# Editing an antibody against ribosomal protein uL22

A tyrosine offers its broad aromatic ring on a mostly helical, highly charged face of large ribosomal subunit protein uL22. This protein, from an unclassified Candidatus Omnitrophota bacterium, is our target, and the binder is an antibody Fv.

Target sequence: MFSCAKGRYLRSSPYKIRKVIDLIRGERVDKALAVLEHTNRRAVYYIKKVLNSAVSNARQKEKEIKLEDLYISRIFATDGPRLKRYRARAMGRVAEILRRTTHLYVELERKG

Starting design: VH: QVQLVQSGAEVKKPGSSVKVSCKASGGSSSIITISWVRQAPGQGLEWMGGINLILGTTNYAQKFQGRVTITADESSAYMELSSLRSEDTAVYYCATTDYQYLIPIFLYWGQGTLVTVSS VL: DIQMTQSPSTLSASVGDRVTITCRASQNIYDYLAWYQQKPGKAPNLLIYKASTLLTGVPSRFSGSGSGTEFTLTISSLQPDDLATYYCQQRFDAPTFGQGTKVEVK

The predicted pose of the binder on its target:
Amino acid sequence: MFSCAKGRYLRSSPYKIRKVIDLIRGERVDKALAVLEHTNRRAVYYIKKVLNSAVSNARQKEKEIKLEDLYISRIFATDGPRLKRYRARAMGRVAEILRRTTHLYVELERKG
Amino acid sequence: QVQLVQSGAEVKKPGSSVKVSCKASGGSSSIITISWVRQAPGQGLEWMGGINLILGTTNYAQKFQGRVTITADESSAYMELSSLRSEDTAVYYCATTDYQYLIPIFLYWGQGTLVTVSS
Amino acid sequence: DIQMTQSPSTLSASVGDRVTITCRASQNIYDYLAWYQQKPGKAPNLLIYKASTLLTGVPSRFSGSGSGTEFTLTISSLQPDDLATYYCQQRFDAPTFGQGTKVEVK
Repeated sequence: MFSCAKGRYLRSSPYKIRKVIDLIRGERVDKALAVLEHTNRRAVYYIKKVLNSAVSNARQKEKEIKLEDLYISRIFATDGPRLKRYRARAMGRVAEILRRTTHLYVELERKG
Repeated sequence: QVQLVQSGAEVKKPGSSVKVSCKASGGSSSIITISWVRQAPGQGLEWMGGINLILGTTNYAQKFQGRVTITADESSAYMELSSLRSEDTAVYYCATTDYQYLIPIFLYWGQGTLVTVSS
Repeated sequence: DIQMTQSPSTLSASVGDRVTITCRASQNIYDYLAWYQQKPGKAPNLLIYKASTLLTGVPSRFSGSGSGTEFTLTISSLQPDDLATYYCQQRFDAPTFGQGTKVEVK
């Protein structure tokens, strides 16, 4: 392991996050960012934040490391807590809605 | 260094189409994404769309959806704009997207291709 | 689409002046903001990325600041080589540019 990062309490469901991270698992970081740019899903925002954190951590070790020399060696999502939300309904009532959150782990490895 | 060389200037009639090429050369790095940006005379920059060369997928600005088609082969990208109008007169640039700076930026640009649409 | 509004549209200044250009986003774009310089007849060149980070090789008289919805580009002491049009660009979502700011010499 060369670097890692975690994102906790991400405001996207684990299902939505997993659909996107499956596209980039094992890829060079530069290619992964390009894939994320061309993926029209809200989950991309959260995944990019965590991935960029892992790259920043890698650059604390080696300032000028190129993204083509890094690859995503591990990436997975776990369930976070569910958040209660309320929506207005007719006649002054509210409906309870549960929103899922996600914890995301990203690990980068250096090539060669 | 990456170099982007575009096809030459074109004069077109309204209602026709134009296809501008952008050939990448130089450098040892793979180009991953090519975007197209235009600039009407005396006006600002306007992103039209781009192509991901790894996935073959395209992404278009809403304004150009349905009129623009971006394609690529091994060394070149192409932008075709159909149903041309006089307001499509502009310089058309291709640019590479660079990811090393943690936000996508347009780092290397072609020299521009003037497309003039007139009767 | 995220709208980017620059001001002023045109700026006249003398060599040595401090020049400030502002850029406002229609929604929070955090620090996903770049500044480009374009000279007549040439393609744009990147100056600043991530709101405030200078690209290597860009003179230190250029600086950027801001986050969220408000951003500035500053030239601390205007030089003749800085006469150009400047564009901000957001990359939080599909790219959009400000309308540009033309810097002229008095």

Numbering is sequential along each chain. The tyrosine is the target's Y45, which meets the light chain, while the heavy chain reaches from around the target's A34 to its R59 and E68. Every structure and binding change here is a computational prediction, and none has been measured.

1. The first mutant has two light-chain edits: Y to F at position 30, which rests on the target's Y45, and R to L at position 91, which forms a salt bridge with the target's E37. By the score it is far inferior to the start. No reliable pose emerges. Leucine cannot pair with a carboxylate, a plausible cause, though the edits are not tested separately.

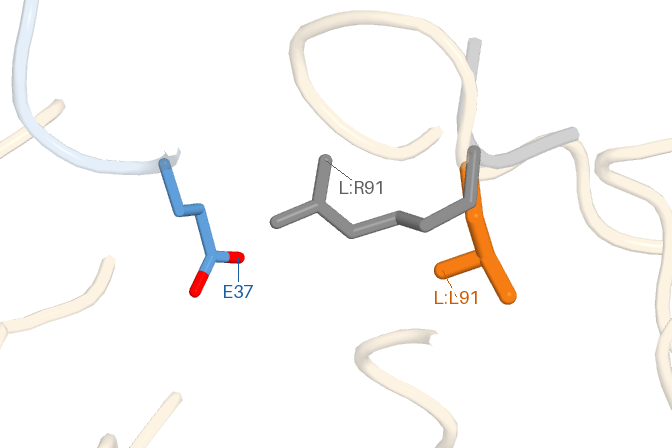
Light-chain R to L at position 91 beside E37, with the old side chain gray, the new one orange and the target blue. Dashes in these pictures mark polar contacts in a single prediction; the text goes by what most predictions agree on, which may be fewer bonds.

2. Light-chain R to L at position 91 returns, joined by light-chain Y to E at position 32, which grazes the target's N52, and heavy-chain T to P at position 58, which has no steady contact. The calculation strongly disfavors this mutant. Its placement is uncertain, and the lost salt bridge is again a suspect.

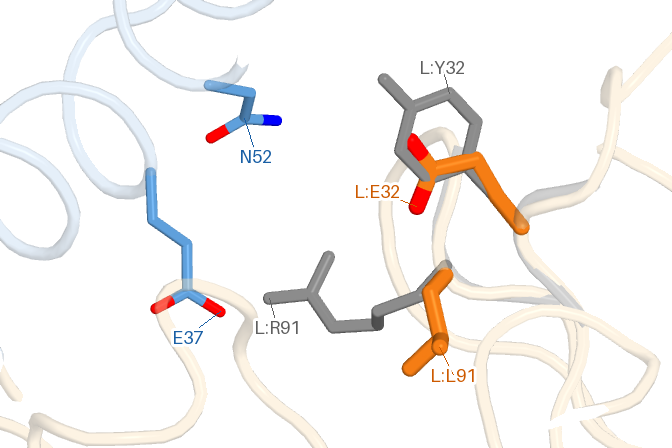
Light-chain R to L at position 91 and Y to E at position 32, with the target's E37 and N52.

3. Heavy-chain P to V at position 104, which leans on the target's E37, accompanies light-chain Y to F at position 30, next to the target's Y45. The result is far inferior by the score. No dependable pose explains why, although replacing proline may alter the shape of CDR-H3.

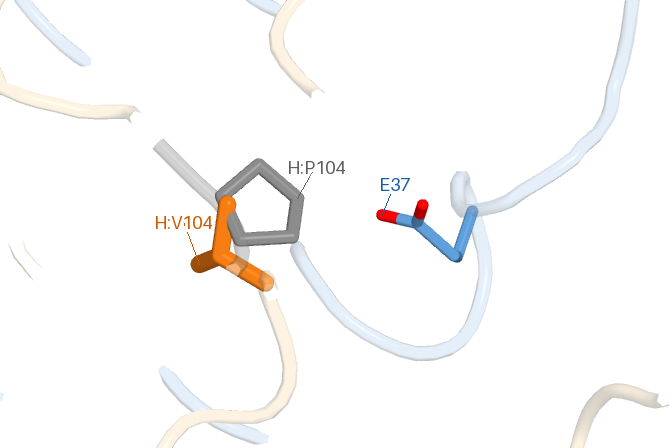
Heavy-chain P to V at position 104, near the target's E37.

4. This mutant pairs heavy-chain N to Y at position 59, which brushes the target's H38, with light-chain R to N at position 91, the partner of the target's E37. It is heavily disfavored by the calculation and has no convincing pose. A polar and a nonpolar replacement for the arginine have now fared alike, suggesting that its charge or reach matters.

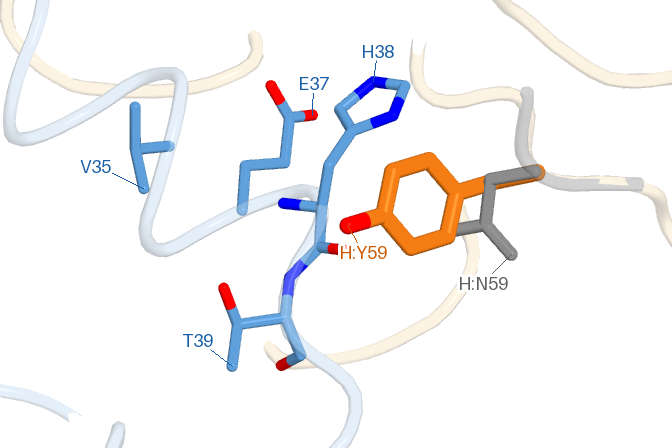
Heavy-chain N to Y at position 59, with the target's V35, E37, H38 and T39.

5. Heavy-chain T to F at position 33, which skims the target's A34 and H38, comes with light-chain I to V at position 29, without steady contact, and light-chain Y to E at position 32, barely reaching the target's N52. Superior by the score, this mutant becomes the running best. Light-chain E32 now packs on the target's Y45, while the other two new residues make no steady contact. Heavy-chain L102 gains the target's L67, heavy-chain I32 loses K31, and heavy-chain Y99 loses L33 and A34. The interface seems to resettle, with no single edit clearly responsible.

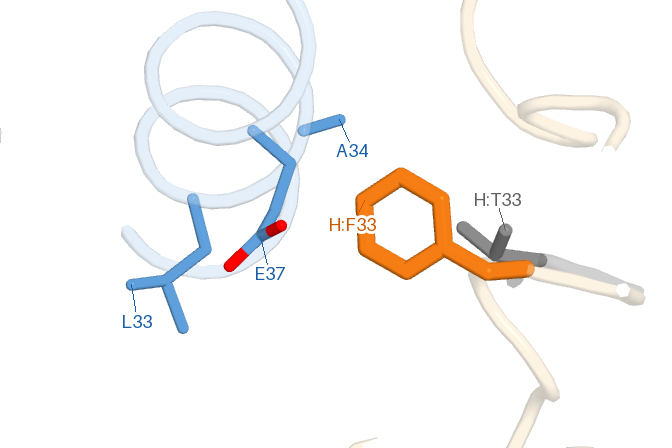
Heavy-chain T to F at position 33, with the target's L33, A34 and E37.

6. The heavy chain takes L to R at position 55, which lies against the target's V35 and H38, and I to V at position 103, which has no steady contact. The light chain takes F to L at position 92, on the target's R42. The mutant is far inferior to the running best by the score. Its pose is unresolved, but arginine probably suits valine's nonpolar surface poorly.

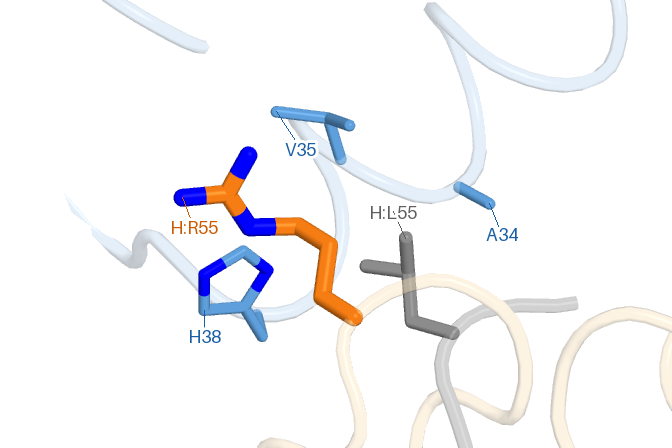
Heavy-chain L to R at position 55, with the target's A34, V35 and H38.

7. Two aromatics change: heavy-chain Y to M at position 99, touching the target's D30 and L67, and light-chain F to E at position 92, touching its R42. The calculation disfavors the pair by a wide margin and gives no trustworthy pose. Glutamate could in principle pair with arginine, but flat packing surfaces may matter more here.

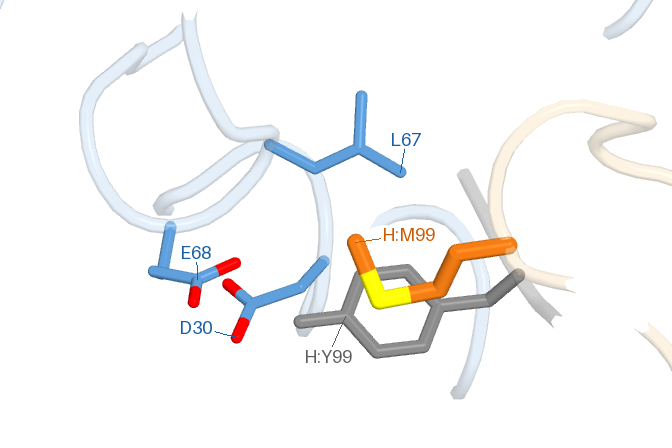
Heavy-chain Y to M at position 99, with the target's D30, L67 and E68.

8. Three heavy-chain edits arrive together: N to W at position 52, I to V at position 54 and N to S at position 59. The first old residue hydrogen-bonds to the backbone of the target's A34, the second packs on A34, and the third has no steady contact. By the score, the mutant is far inferior. With no firm pose, one guess is that tryptophan is too bulky for this close approach to the helix.

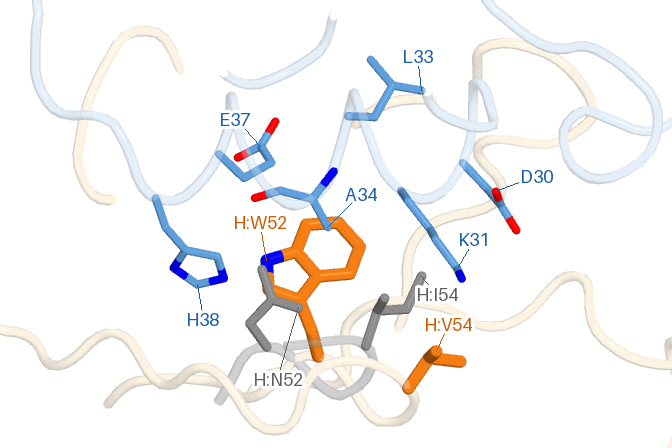
Heavy-chain N to W at position 52 and I to V at position 54, around the target's A34 and its neighbors.

9. Y to H is tried at both heavy-chain position 99, against the target's D30 and L67, and light-chain position 30, which packs on the target's R42 and Y45 and hydrogen-bonds to R42. The calculation disfavors this mutant, though less severely than the previous one. The pose is uncertain, and the smaller, more polar rings may pack less well.

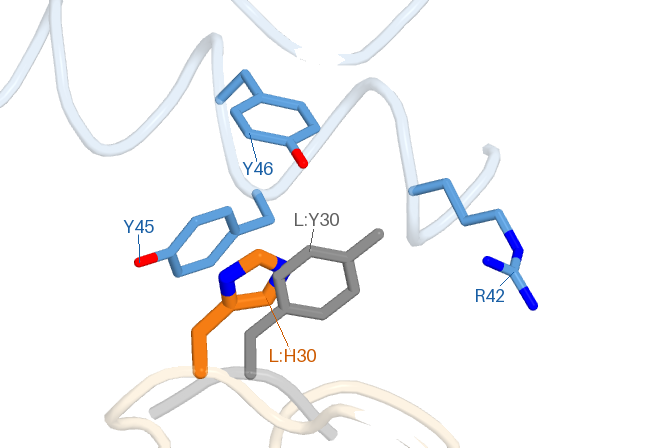
Light-chain Y to H at position 30, with the target's R42, Y45 and Y46.

10. Heavy-chain S to W at position 29, without steady contact, joins light-chain D to E at position 31, which grazes the target's Y45, and light-chain F to L at position 92, on the target's R42. The score marks this mutant as far inferior, and it has no reliable pose. Every mutant lacking the ring at position 92 has fallen sharply, hinting that it helps.

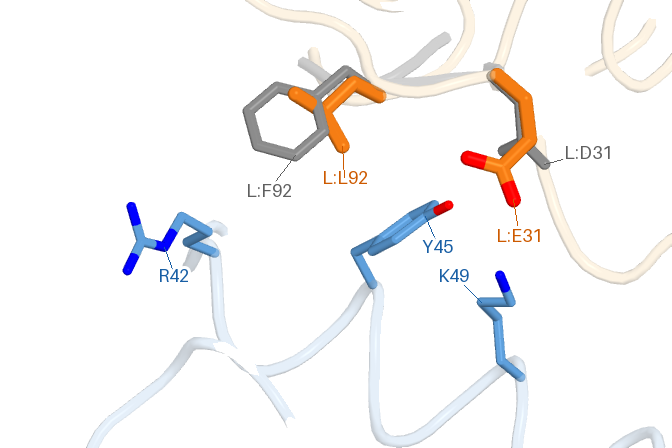
Light-chain F to L at position 92 and D to E at position 31, with the target's R42, Y45 and K49.

11. The heavy chain takes I to L at position 54, on the target's A34, and Q to P at position 100. That glutamine hydrogen-bonds to the target's R59, E68 and L67 backbone, and packs on K66 and L67. The mutant is strongly disfavored by the calculation. No clear pose remains, probably because proline cannot supply the glutamine's side-chain hydrogen bonds.

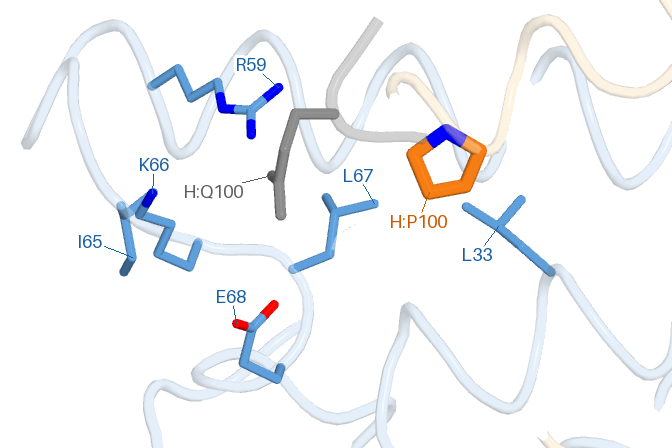
Heavy-chain Q to P at position 100, with the target's R59, K66, L67 and E68.

12. Heavy-chain Y to L at position 101, which has no steady contact, accompanies light-chain Y to F at position 30, which touches the target's Y45 and hydrogen-bonds to its R42. The calculation favors this mutant, making it the running best. Heavy-chain L101 still has no steady contact, while light-chain F30 gives up the hydrogen bond and packs on the target's R42, Y45 and Y46. The hydroxyl appears dispensable here. Phenylalanine also appears in mutants 1 and 3, so its effect may depend on the accompanying edits.

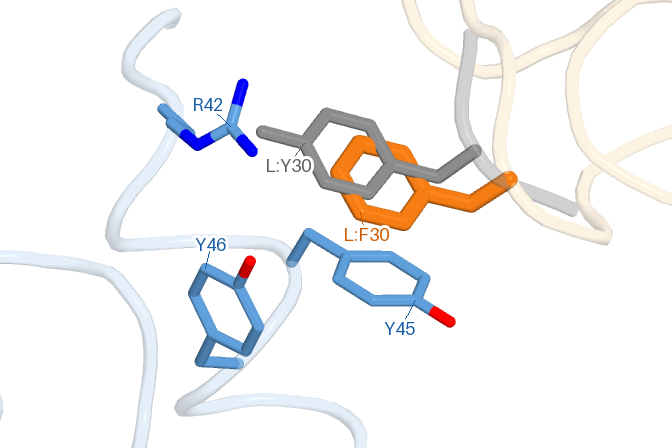
Light-chain Y to F at position 30, with the target's R42, Y45 and Y46.

13. Next come heavy-chain L to P at position 102, which sits on the target's N52 and V55, and light-chain D to L at position 31, just brushing the target's Y45. The mutant proves far inferior by the score. Its pose is unsettled, and proline may both shorten the nonpolar reach and distort the loop.

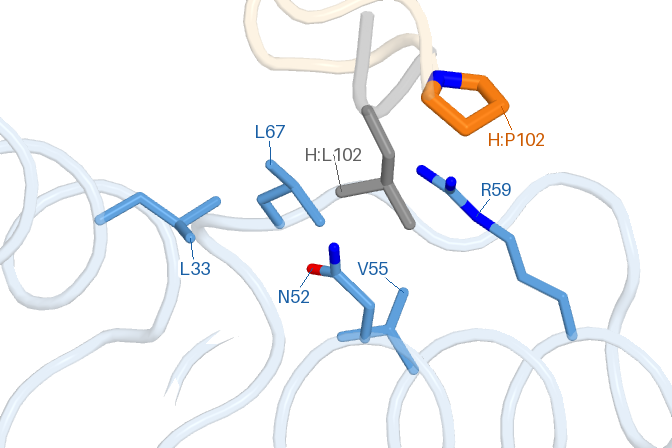
Heavy-chain L to P at position 102, with the target's N52, V55 and nearby residues.

14. The heavy-chain edits are T to S at position 57, which packs on and hydrogen-bonds to the target's H38; Y to P at position 99, now on its L33 and E37; and L to A at position 102, on its N52 and V55. The calculation weighs heavily against them, yielding no dependable pose. All three shrink a contacting side chain, so lost packing is a likely cause.

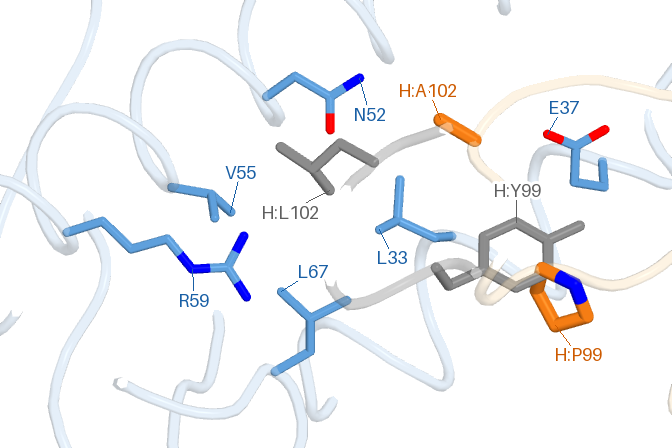
Heavy-chain L to A at position 102 and Y to P at position 99, with the target's L33, E37, N52 and V55.

15. Heavy-chain I to T at position 54, on the target's A34, is combined with heavy-chain L to A at position 55, on its V35 and H38. This is far inferior by the score. No pose is convincing, but thinner nonpolar cover over the helix would fit the result.

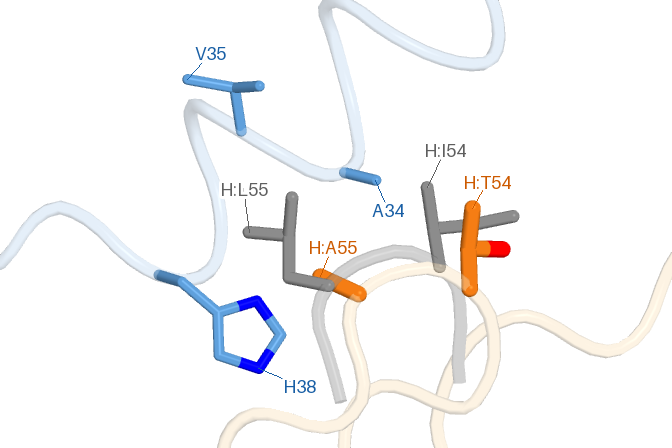
Heavy-chain L to A at position 55 and I to T at position 54, with the target's A34, V35 and H38.

16. The heavy chain takes P to Q at position 104, which now only grazes the target's E37, and I to P at position 105, which has no steady contact. The calculation strongly favors this mutant, and it becomes the running best. Heavy-chain Q104 hydrogen-bonds to the target's K48, while P105 makes no steady contact. Light-chain F92 gains the target's R41, heavy-chain Y99 loses E37, and light-chain D93 loses a hydrogen bond to N40. Glutamine offers lysine an acceptor that mutant 3's valine lacks, and the shifted proline may brace the loop, but their contributions cannot be separated.

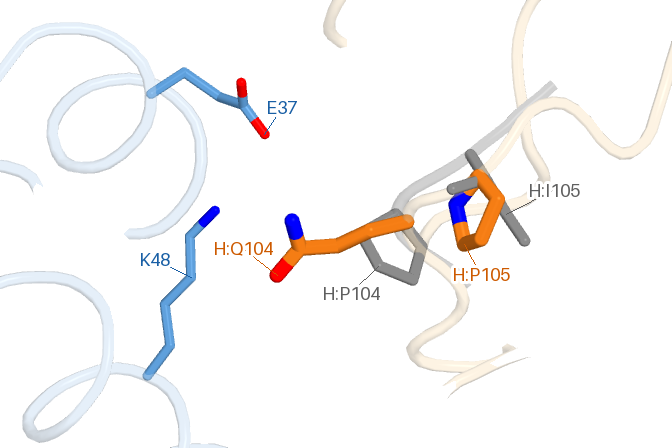
Heavy-chain P to Q at position 104 and I to P at position 105, with the target's E37 and K48.

Mutant 16 is the best design overall, far superior to the start by the score, with a confidently predicted interface. It carries the edits of mutants 5, 12 and 16.

Final design: VH: QVQLVQSGAEVKKPGSSVKVSCKASGGSSSIIFISWVRQAPGQGLEWMGGINLILGTTNYAQKFQGRVTITADESSAYMELSSLRSEDTAVYYCATTDYQLLIQPFLYWGQGTLVTVSS VL: DIQMTQSPSTLSASVGDRVTITCRASQNVFDELAWYQQKPGKAPNLLIYKASTLLTGVPSRFSGSGSGTEFTLTISSLQPDDLATYYCQQRFDAPTFGQGTKVEVK

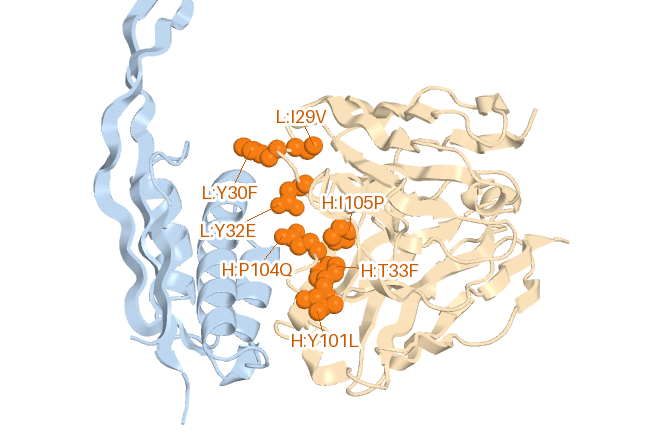
The final complex, with the target pale blue, the binder pale orange and the changed side chains as orange spheres.

What does this target want? The predictions favor polar anchors: light-chain R91 for the target's E37, heavy-chain Q100 for its R59 and E68, heavy-chain Q104 for its K48, and a compact heavy-chain N52 for its A34 backbone. They favor substantial nonpolar side chains at heavy-chain positions 54, 55 and 102, covering the target's A34, V35 and V55. Around the target's Y45, they favor aromatic rings at light-chain positions 30 and 92, with D31 and E32 alongside.

They disfavor designs that remove the salt bridge, trim or charge the nonpolar contacts, replace heavy-chain Y99, or put proline at heavy-chain positions 99, 100 or 102. Since every mutant combines edits, each preference remains an inference.